# An antibody Fv against a bacterial DUF952 protein

The surface covered by this antibody Fv lay on a bacterial DUF952 domain-containing protein and took in a short helix, several loops and a strand. Acidic side chains sat there among aromatic rings and prolines. The heavy chain lay mainly along the helix, and the light chain over the loops.

Target: MIAQGRILHVTTPEAWRRDAETPFYEAESLASEGFIHNCRPGQLRGVLGRHFAGHRALVLLVVDASRLTSEVREEESHGETFPHVYGPIDRAAVVSVLPIETDSTGRFTLPEGIE

Starting design: VH: DVQLQESGPSLVKPSQTLSLTCSVTGDSLKVELVSWIRKFPGNRLEYMGFVDSSGNAEYNPSLKSRISITRDTSKNQYYLDLNSVTTEDTATYYCANAALDYWGQGTLVTVSA VL: DIVLTQSPATLSVTPGNSVSLSCRASQSVLLLLHWYQQKSHESPRLLIKYASYPESGIPSRFSGSGSGTDFTLSINSVETEDFGMYFCQQALKLLSTFGGGTKLEIK

Co-folded model of the target and the binder:
């Protein structure tokens, strides 16, 4: 267990629904890069701004890292260290699935207590 | 749509270095980590190693002293070098993505005096 | 290293009959085991993910079962197009390993 508490994964509603009957969630990056991108709460705004500009609706997965089968590696990107999940994410490790949407200015409105 | 294609020599002499190229065309964002796999004449598959999008590589321990996997980000090309080959390295060599669901067609390399 | 042992090495079967192929892991890989088919002169084709979940487009006669260390690929009513090699692959670690393979051939 490399960190106590929760890590966050940003995805689309379509990606979350894909293969929902399997015990594992796969992001497209697992197939293309070999890991699934995650962040910590304080990093979320940066991730949304860098990688999800133009999206109006997304899904935030709140992941209990202690329940993951796959290895979590702390890796540097953009001057910060991010938790990368090297394998699929156990659906049983996802403790909350939170829709997020942009307001009229294009900024995401985040659920209370997430940041 | 994405395609992977292996290229390189079909015949290599013992003690030489086997060098192969994997070219990724089409939607290259679907392939940012490349794996190399080989199939021996007895139909056994061996996962050789990978190189990721940052250029970091990991190798099968049985090959670790002889293998190098690299990439050229500007060309969407990935390279396999296997040093000091013997006839036991005769195989069909494949490149594939991280999930092993996109594969090249494979290229047969024979190591023979 | 995680070693995958497949048995039998060769299965001779008359089309229409059913077969089971075994894969045993040297340590638990949980559900992170996949099955591949490779026909002559083709690249490997992913059949089953996570021990028991067929890929899209895979005929329903293929099914997988098991968890931990013991896994089975079943082919119900083998067809002539099914002859070839079958491999298991552990996906627990990114640096993966394959089983030795089972050759399915016509009896």
């Amino acid at each position: 267990m490399i960190a106590q508490g929760r890590i966050l994964h940003v995805t689309t509603p379509e990606a979350w629904r894909r293969d929902a009957e399997t015990p594992f969630y796969e992001a497209e990056s697992l197939a293309s890069e070999g890991f699934i991108h995650n962040c910590r709460p304080g990093q979320l705004r940066g991730v949304l701004g860098r990688h999800f500009a133009g999206h109006r609706a997304l899904v935030l997965l709140v992941v209990d890292a202690s329940r993951l089968t796959s290895e979590v590696r702390e890796e540097e990107s953009h001057g910060e260290t991010f938790p990368h999940v090297y394998g699929p994410i156990d659906r049983a490790a996802v403790v909350s699935v939170l829709p997020i949407e942009t307001d009229s200015t294009g900024r995401f409105t985040l659920p209370e207590g997430i940041e | 749509d994405v395609q992977l294609q292996e290229s390189g020599p079909s015949l290599v002499k013992p003690s030489q270095t086997l060098s192969l190229t994997c070219s990724v065309t089409g939607d290259s964002l679907k392939v940012e980590l490349v794996s190399w796999i080989r199939k021996f004449p007895g139909n056994r598959l061996e996962y050789m190693g990978f190189v990721d999008s940052s250029g970091n590589a990991e190798y099968n321990p049985s090959l670790k002293s002889r293998i190098s996997i690299t990439r050229d980000t500007s060309k969407n090309q990935y390279y396999l070098d296997l040093n000091s080959v013997t006839t036991e390295d005769t195989a069909t060599y494949y490149c594939a993505n991280a999930a092993l669901d996109y594969w090249g067609q494979g290229t047969l390399v024979t190591v023979s005096a | 290293d995680i070693v995958l042992t497949q048995s039998p090495a060769t299965l001779s079967v008359t089309p229409g009959n059913s077969v089971s192929l075994s894969c045993r892991a040297s340590q638990s890989v949980l559900l992170l085991l996949h099955w591949y088919q490779q026909k002559s002169h083709e690249s490997p084709r992913l059949l089953i993910k996570y021990a028991s979940y067929p890929e899209s487009g895979i005929p329903s006669r293929f099914s997988g079962s098991g968890s931990g260390t013991d896994f089975t690929l079943s082919i119900n009513s083998v067809e002539t197009e099914d002859f070839g090699m079958y491999f298991c692959q552990q996906a627990l670690k990114l640096l993966s390993t394959f089983g030795g393979g089972t050759k399915l051939e016509i009896k």

All structures and effects described here were computed from models of the interface, and none was measured. Residues are numbered sequentially along each chain, without an antibody numbering scheme.

## The helix and the neighbouring loops

The first candidate carried heavy-chain E32R, and its predicted effect was positive. This CDR-H1 glutamate had formed a backbone hydrogen bond with target S32, but held its negative charge close to target E33. Arginine kept the hydrogen bond and formed a salt bridge with E33, so the gain probably came from replacing repulsion with attraction. The mutation was carried forward.

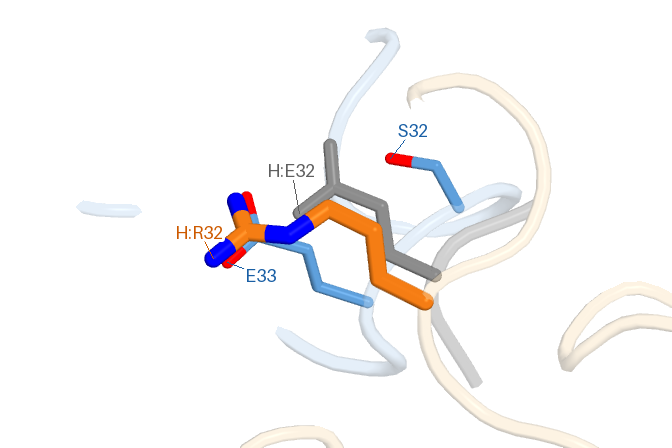
Heavy-chain E32R beside target S32 and E33, with the old side chain gray, the new one orange and target residues blue, as in all the close-ups. In every panel, a dashed line is a polar contact in that particular model; the description keeps to bonds found in a majority of the models.

Light-chain L32A greatly reduced predicted binding relative to the best design so far. The CDR-L1 leucine had rested against target F24 and P88, and with alanine the complex could not be modelled reliably. A methyl group was probably too small to cover those nonpolar rings.

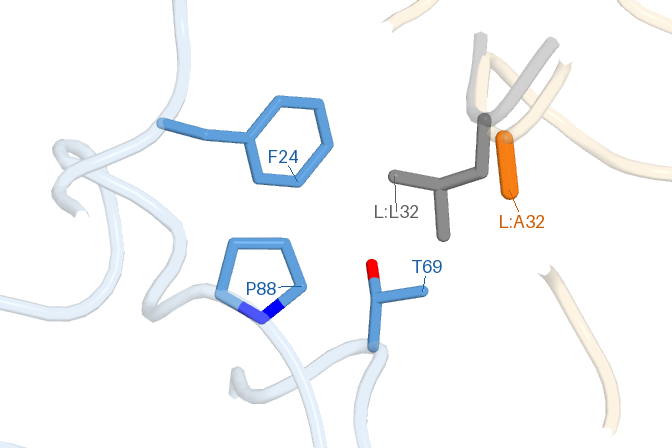
Light-chain L32A, overlaid on the earlier pose, with target F24, T69 and P88.

Heavy-chain L33Y with light-chain Y50V and Y53N had a strongly negative predicted effect. Heavy-chain L33 had lain against target E33 and bonded to S32 through its backbone. In CDR-L2, Y50 had covered target F24, E26 and P88 and hydrogen-bonded to E26, while Y53 lay along target E21, T22 and P23. No dependable pose emerged. Losing both broad rings was a plausible cause, though the mutations were not tested separately.

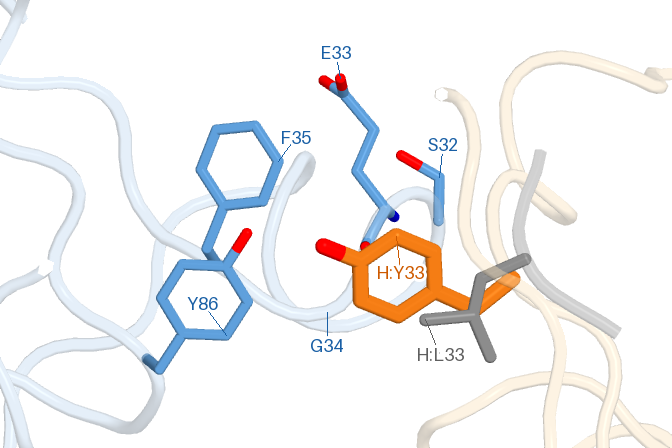
Heavy-chain L33Y, overlaid on the earlier pose, with target S32, E33, G34, F35 and Y86.

The next candidate combined heavy-chain L29W, E58W, N97D and D101N, and predicted binding fell sharply. E58 in CDR-H2 had formed a salt bridge with target R73, which tryptophan could not reproduce. N97 had hydrogen-bonded to the backbone of target A31, while L29 and D101 only grazed the helix. The placement of the Fv became uncertain, and no single mutation could be blamed.

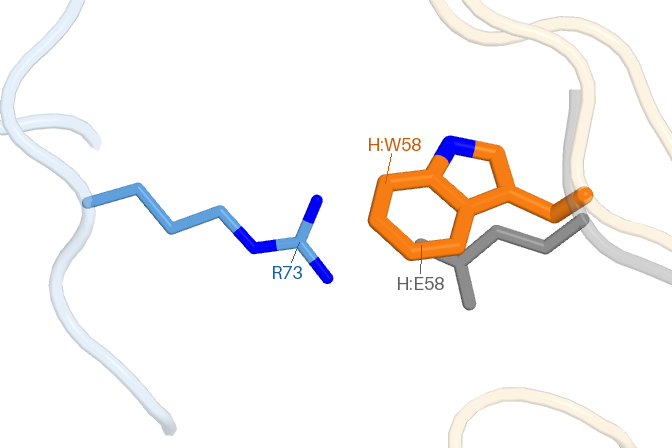
Heavy-chain E58W, overlaid on the earlier pose, with target R73.

For heavy-chain L33I and D101F with light-chain L30F, the predicted effect was also strongly negative. These mutations put a β-branched residue beside target E33, a ring at the fringe of target A31, and another ring where light-chain L30 had met target T69. Altered shape may have spoiled the fit, but the model was too uncertain to show where.

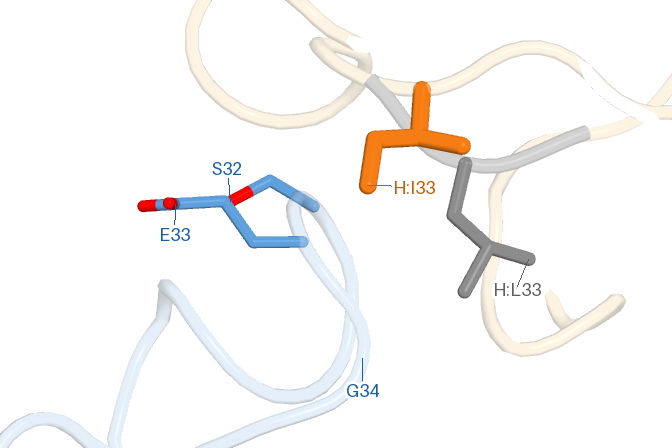
Heavy-chain L33I with target S32, E33 and G34.

Heavy-chain R32H and L33G, together with light-chain L32F and K49G, left predicted binding much reduced. Histidine, usually uncharged, was a poor substitute in the salt bridge to target E33, and the glycines removed both the leucine beside E33 and the framework lysine paired with target E26. Phenylalanine also enlarged the side chain facing target F24 and P88. Without a trustworthy pose, these effects could not be separated.

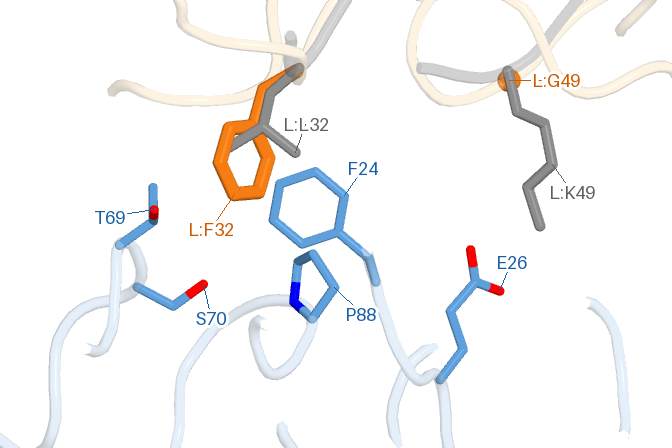
Light-chain L32F and K49G, overlaid on the earlier pose, with target F24, E26, T69, S70 and P88.

## The heavy-chain loops around the helix

Heavy-chain S53K and A99L with light-chain L30K greatly improved predicted binding. Heavy-chain S53 had made no lasting contact, whereas lysine reached target E33 and formed a salt bridge. In CDR-H3, A99 had touched target A31 and bonded to its backbone; leucine lost that bond but lay against both target L30 and A31. Light-chain K30 met target T69 as the leucine had.

Elsewhere, heavy-chain A98 settled against target A31, light-chain L32 reached target T69 and light-chain L94 reached target G34, while heavy-chain N97 lost its hydrogen bond. The added charge pairing and nonpolar coverage were likely contributors, although neither was isolated. All three mutations were kept.

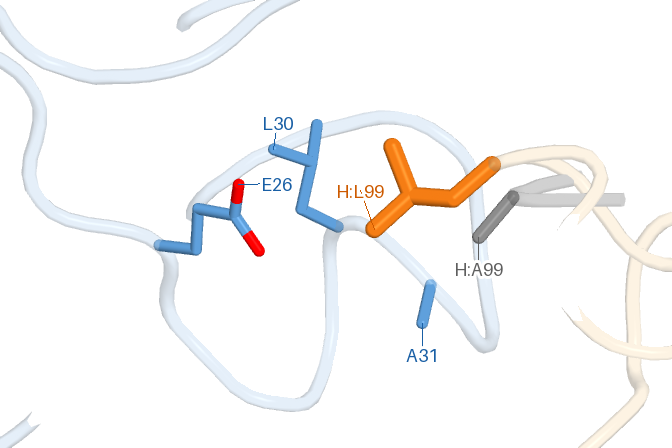
Heavy-chain A99L with target E26, L30 and A31.

A candidate with heavy-chain S28P, R32Q, L33R and D101Y had a positive predicted effect. Position 28 stayed clear of the target. Q32 gave up the salt bridge to target E33 but retained the backbone bond to S32. R33 kept its own backbone bond and extended its contact from target E33 to G34. Y101 lay against target E26 and hydrogen-bonded to it, where aspartate had made no stable contact.

These gains apparently outweighed the lost bridge and the contacts shed by heavy-chain A98 and light-chain L94. With heavy-chain K53 already paired to target E33, a neutral residue at position 32 may have sufficed. This candidate became the best design so far.

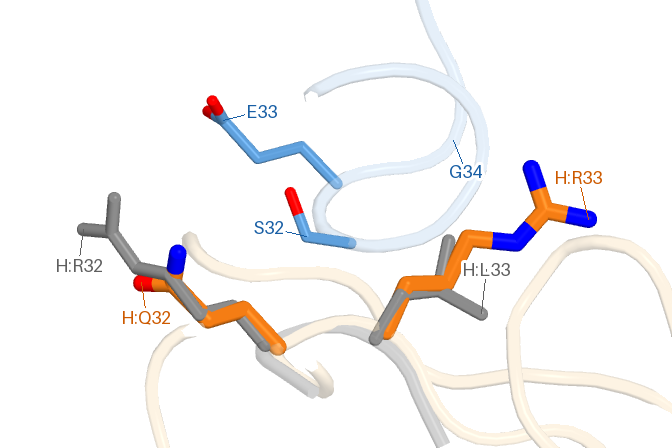
Heavy-chain L33R and R32Q with target S32, E33 and G34.

Predicted binding was reduced by heavy-chain N97Y. Both asparagine and tyrosine only brushed target A31, so the differences lay nearby. Heavy-chain Q32 and A98 gained contact with the helix, but L99 slipped off target A31 and Y101 no longer rested against target E26. The larger ring may have displaced its CDR-H3 neighbours.

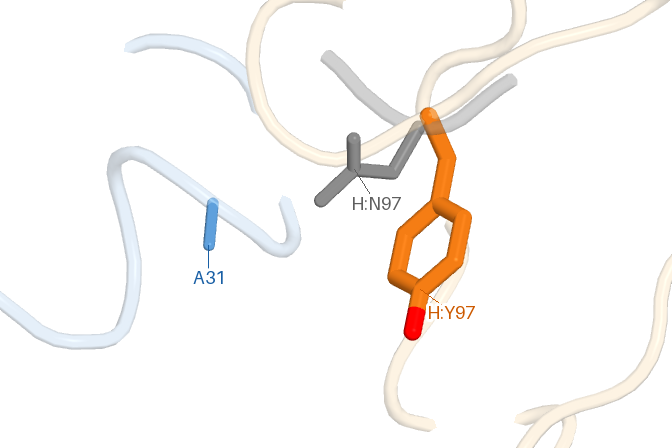
Heavy-chain N97Y with target A31.

With heavy-chain L29Y, predicted binding was essentially unchanged. Either residue made only glancing contact with target S32, suggesting that this CDR-H1 side chain contributed little to recognition. The leucine was retained.

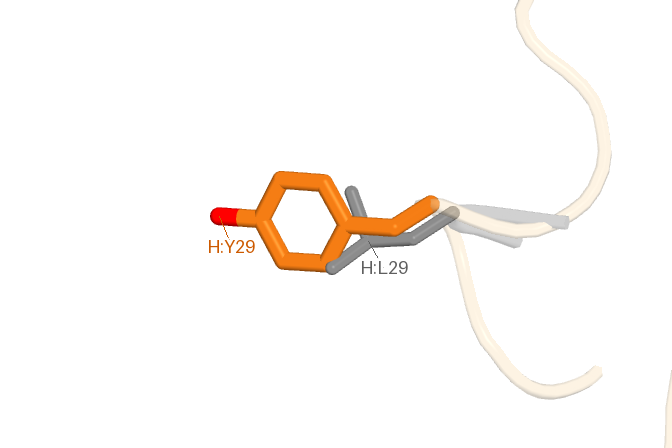
Heavy-chain L29Y, with no target residue close enough to be drawn.

Heavy-chain A98S and Y101S with light-chain L31I had a negative predicted effect. S98 hydrogen-bonded to the backbone of target L30 and A31, which alanine had only skimmed, and light-chain I31 extended the leucine's contact with target P23 to F24. However, S101 lost both the ring contact and the hydrogen bond with target E26. That loss was the likeliest explanation, though the combination left it unproven.

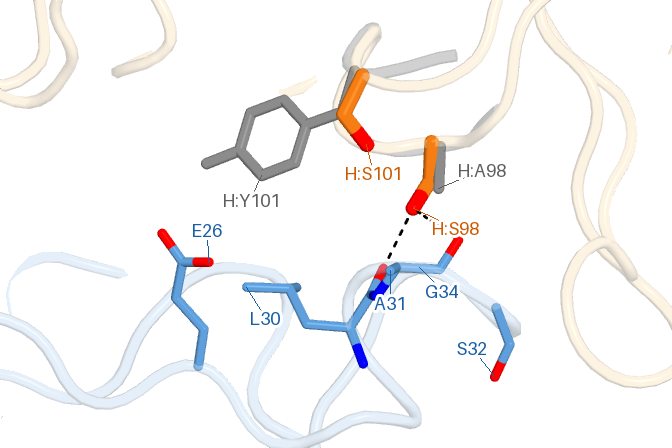
Heavy-chain A98S and Y101S with target E26, L30, A31, S32 and G34.

## The rim and the core of the interface

The predicted effect of heavy-chain L29S with light-chain A51V, P54L and S96T was about neutral. Serine, like leucine, scarcely reached target S32, and the light-chain positions had no persistent contact before or after. These peripheral sites seemed tolerant, and none of the mutations was adopted.

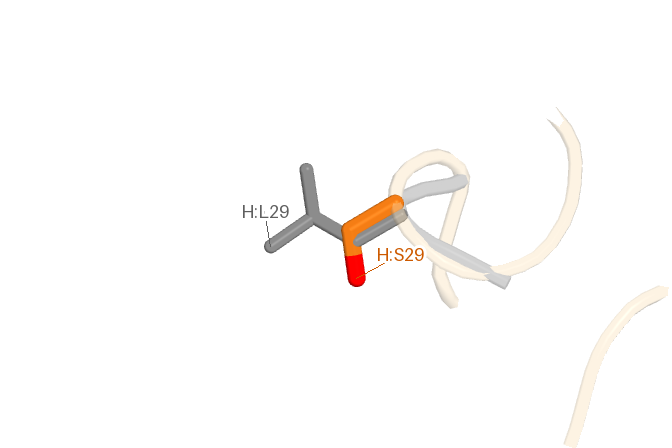
Heavy-chain L29S, with no target residue close enough to be drawn.

Heavy-chain L99F reduced predicted binding. Phenylalanine kept the contact with target L30 but traded A31 for G34 and G87. Heavy-chain N97 and A98 regained hydrogen bonds to the backbone of target A31, and Q32 touched target E33, yet Y101 lost its close fit against target E26. The rigid ring apparently suited this site less well than leucine, despite the added contacts.

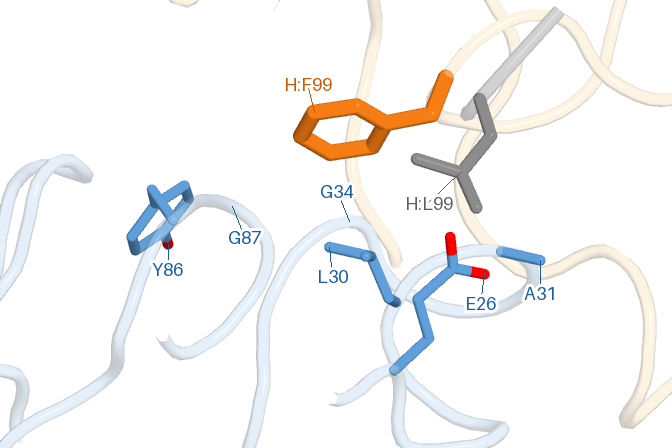
Heavy-chain L99F with target E26, L30, A31, G34, Y86 and G87.

For light-chain K49Y, the predicted effect was strongly negative. This framework lysine had formed salt bridges with target D19 and E26, whereas tyrosine only grazed target T22. Heavy-chain Y101 also stopped lying against E26. The single mutation suggested that these neighbouring carboxylates needed a positive partner.

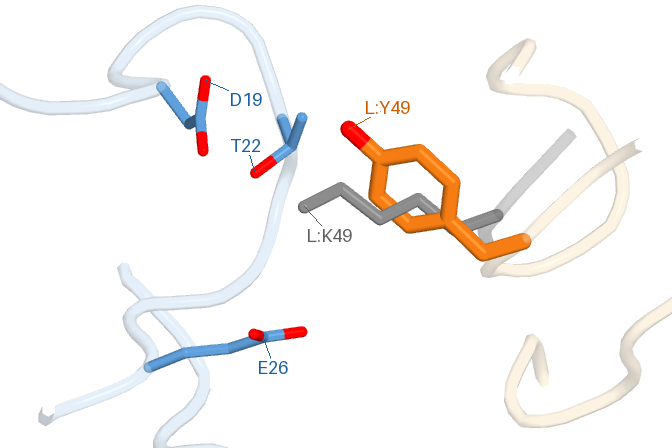
Light-chain K49Y with target D19, T22 and E26.

Heavy-chain V31Y, Q32H and N97Y with light-chain Y50W reduced predicted binding severely. Heavy-chain V31 and N97 had been at the margin of the helix, with Q32 bonded to the backbone of target S32. Tryptophan lacked the hydroxyl of light-chain Y50, a natural partner for target E26, and brought more bulk toward target F24 and P88. The pose was unreliable, and although N97Y had been unfavorable alone, the larger loss could not be assigned.

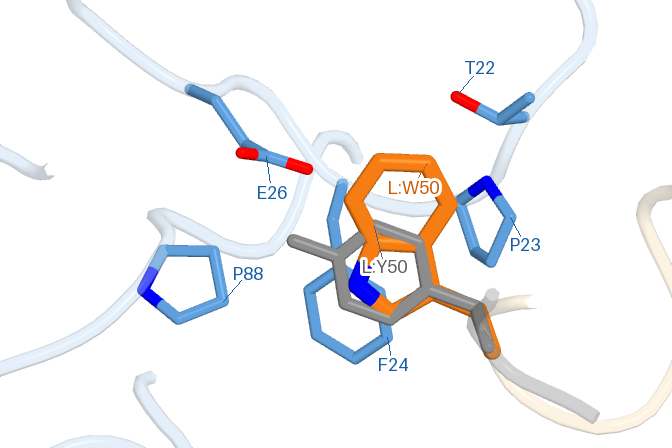
Light-chain Y50W with target T22, P23, F24, E26 and P88.

Heavy-chain K30F, K53H and A98V with light-chain L31W gave a large drop in predicted binding. Histidine replaced the lysine paired with target E33. The other mutations added bulk where heavy-chain K30 and A98 had lightly touched the helix and light-chain L31 had met target P23. Lost charge and crowding were both possible causes, but no convincing pose was available to distinguish them.

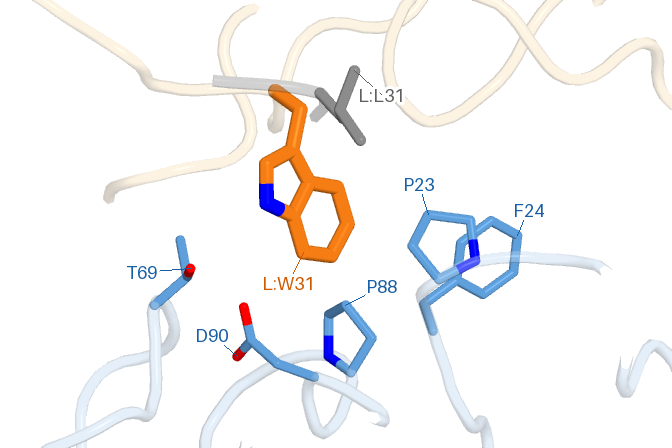
Light-chain L31W with target P23, F24, T69, P88 and D90.

## The interface as a whole

The best design overall was the eighth candidate, with heavy-chain S28P, E32Q, L33R, S53K, A99L and D101Y and light-chain L30K relative to the start. Its predicted binding was greatly improved, and its interface was modelled with confidence.

Final design: VH: DVQLQESGPSLVKPSQTLSLTCSVTGDPLKVQRVSWIRKFPGNRLEYMGFVDKSGNAEYNPSLKSRISITRDTSKNQYYLDLNSVTTEDTATYYCANALLYYWGQGTLVTVSA VL: DIVLTQSPATLSVTPGNSVSLSCRASQSVKLLLHWYQQKSHESPRLLIKYASYPESGIPSRFSGSGSGTDFTLSINSVETEDFGMYFCQQALKLLSTFGGGTKLEIK

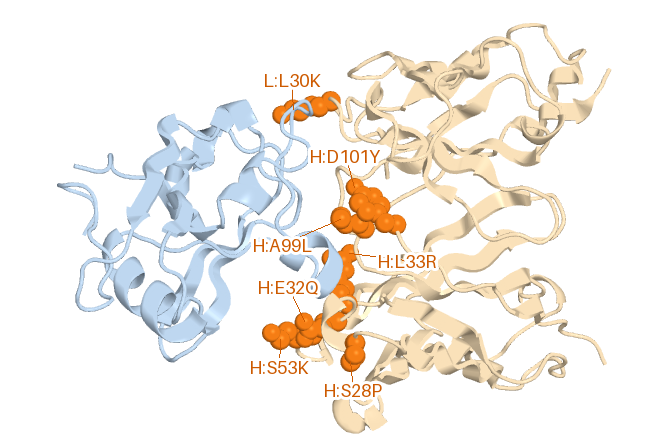
The whole final complex, with the target pale blue, the binder pale orange and side chains that differ from the start as orange spheres.

The predictions favored charge complementarity, with light-chain K49 facing target D19 and E26, heavy-chain K53 facing target E33 and heavy-chain E58 facing target R73. Of these, only K49 was tested alone. Heavy-chain positions 32 and 33 held target S32 through their backbones; the best combination used glutamine and arginine there, and an acid at 32 was disfavored.

Nonpolar surfaces were best matched by leucines, at heavy-chain 99 against target L30 and A31 and at light-chain 32 against target F24 and P88. Tyrosines at heavy-chain 101 and light-chain 50 offered target E26 both a ring and a hydrogen bond. Light-chain Y53 and L31 covered the loop around target P23, with light-chain K30 at target T69 and L94 at target Y86.

The models argued against removing the charge at light-chain 49, shrinking light-chain 32 or placing aromatic rings at heavy-chain 97 and 99. Extra backbone hydrogen bonds to the helix brought no predicted improvement when the fit around target E26 was lost.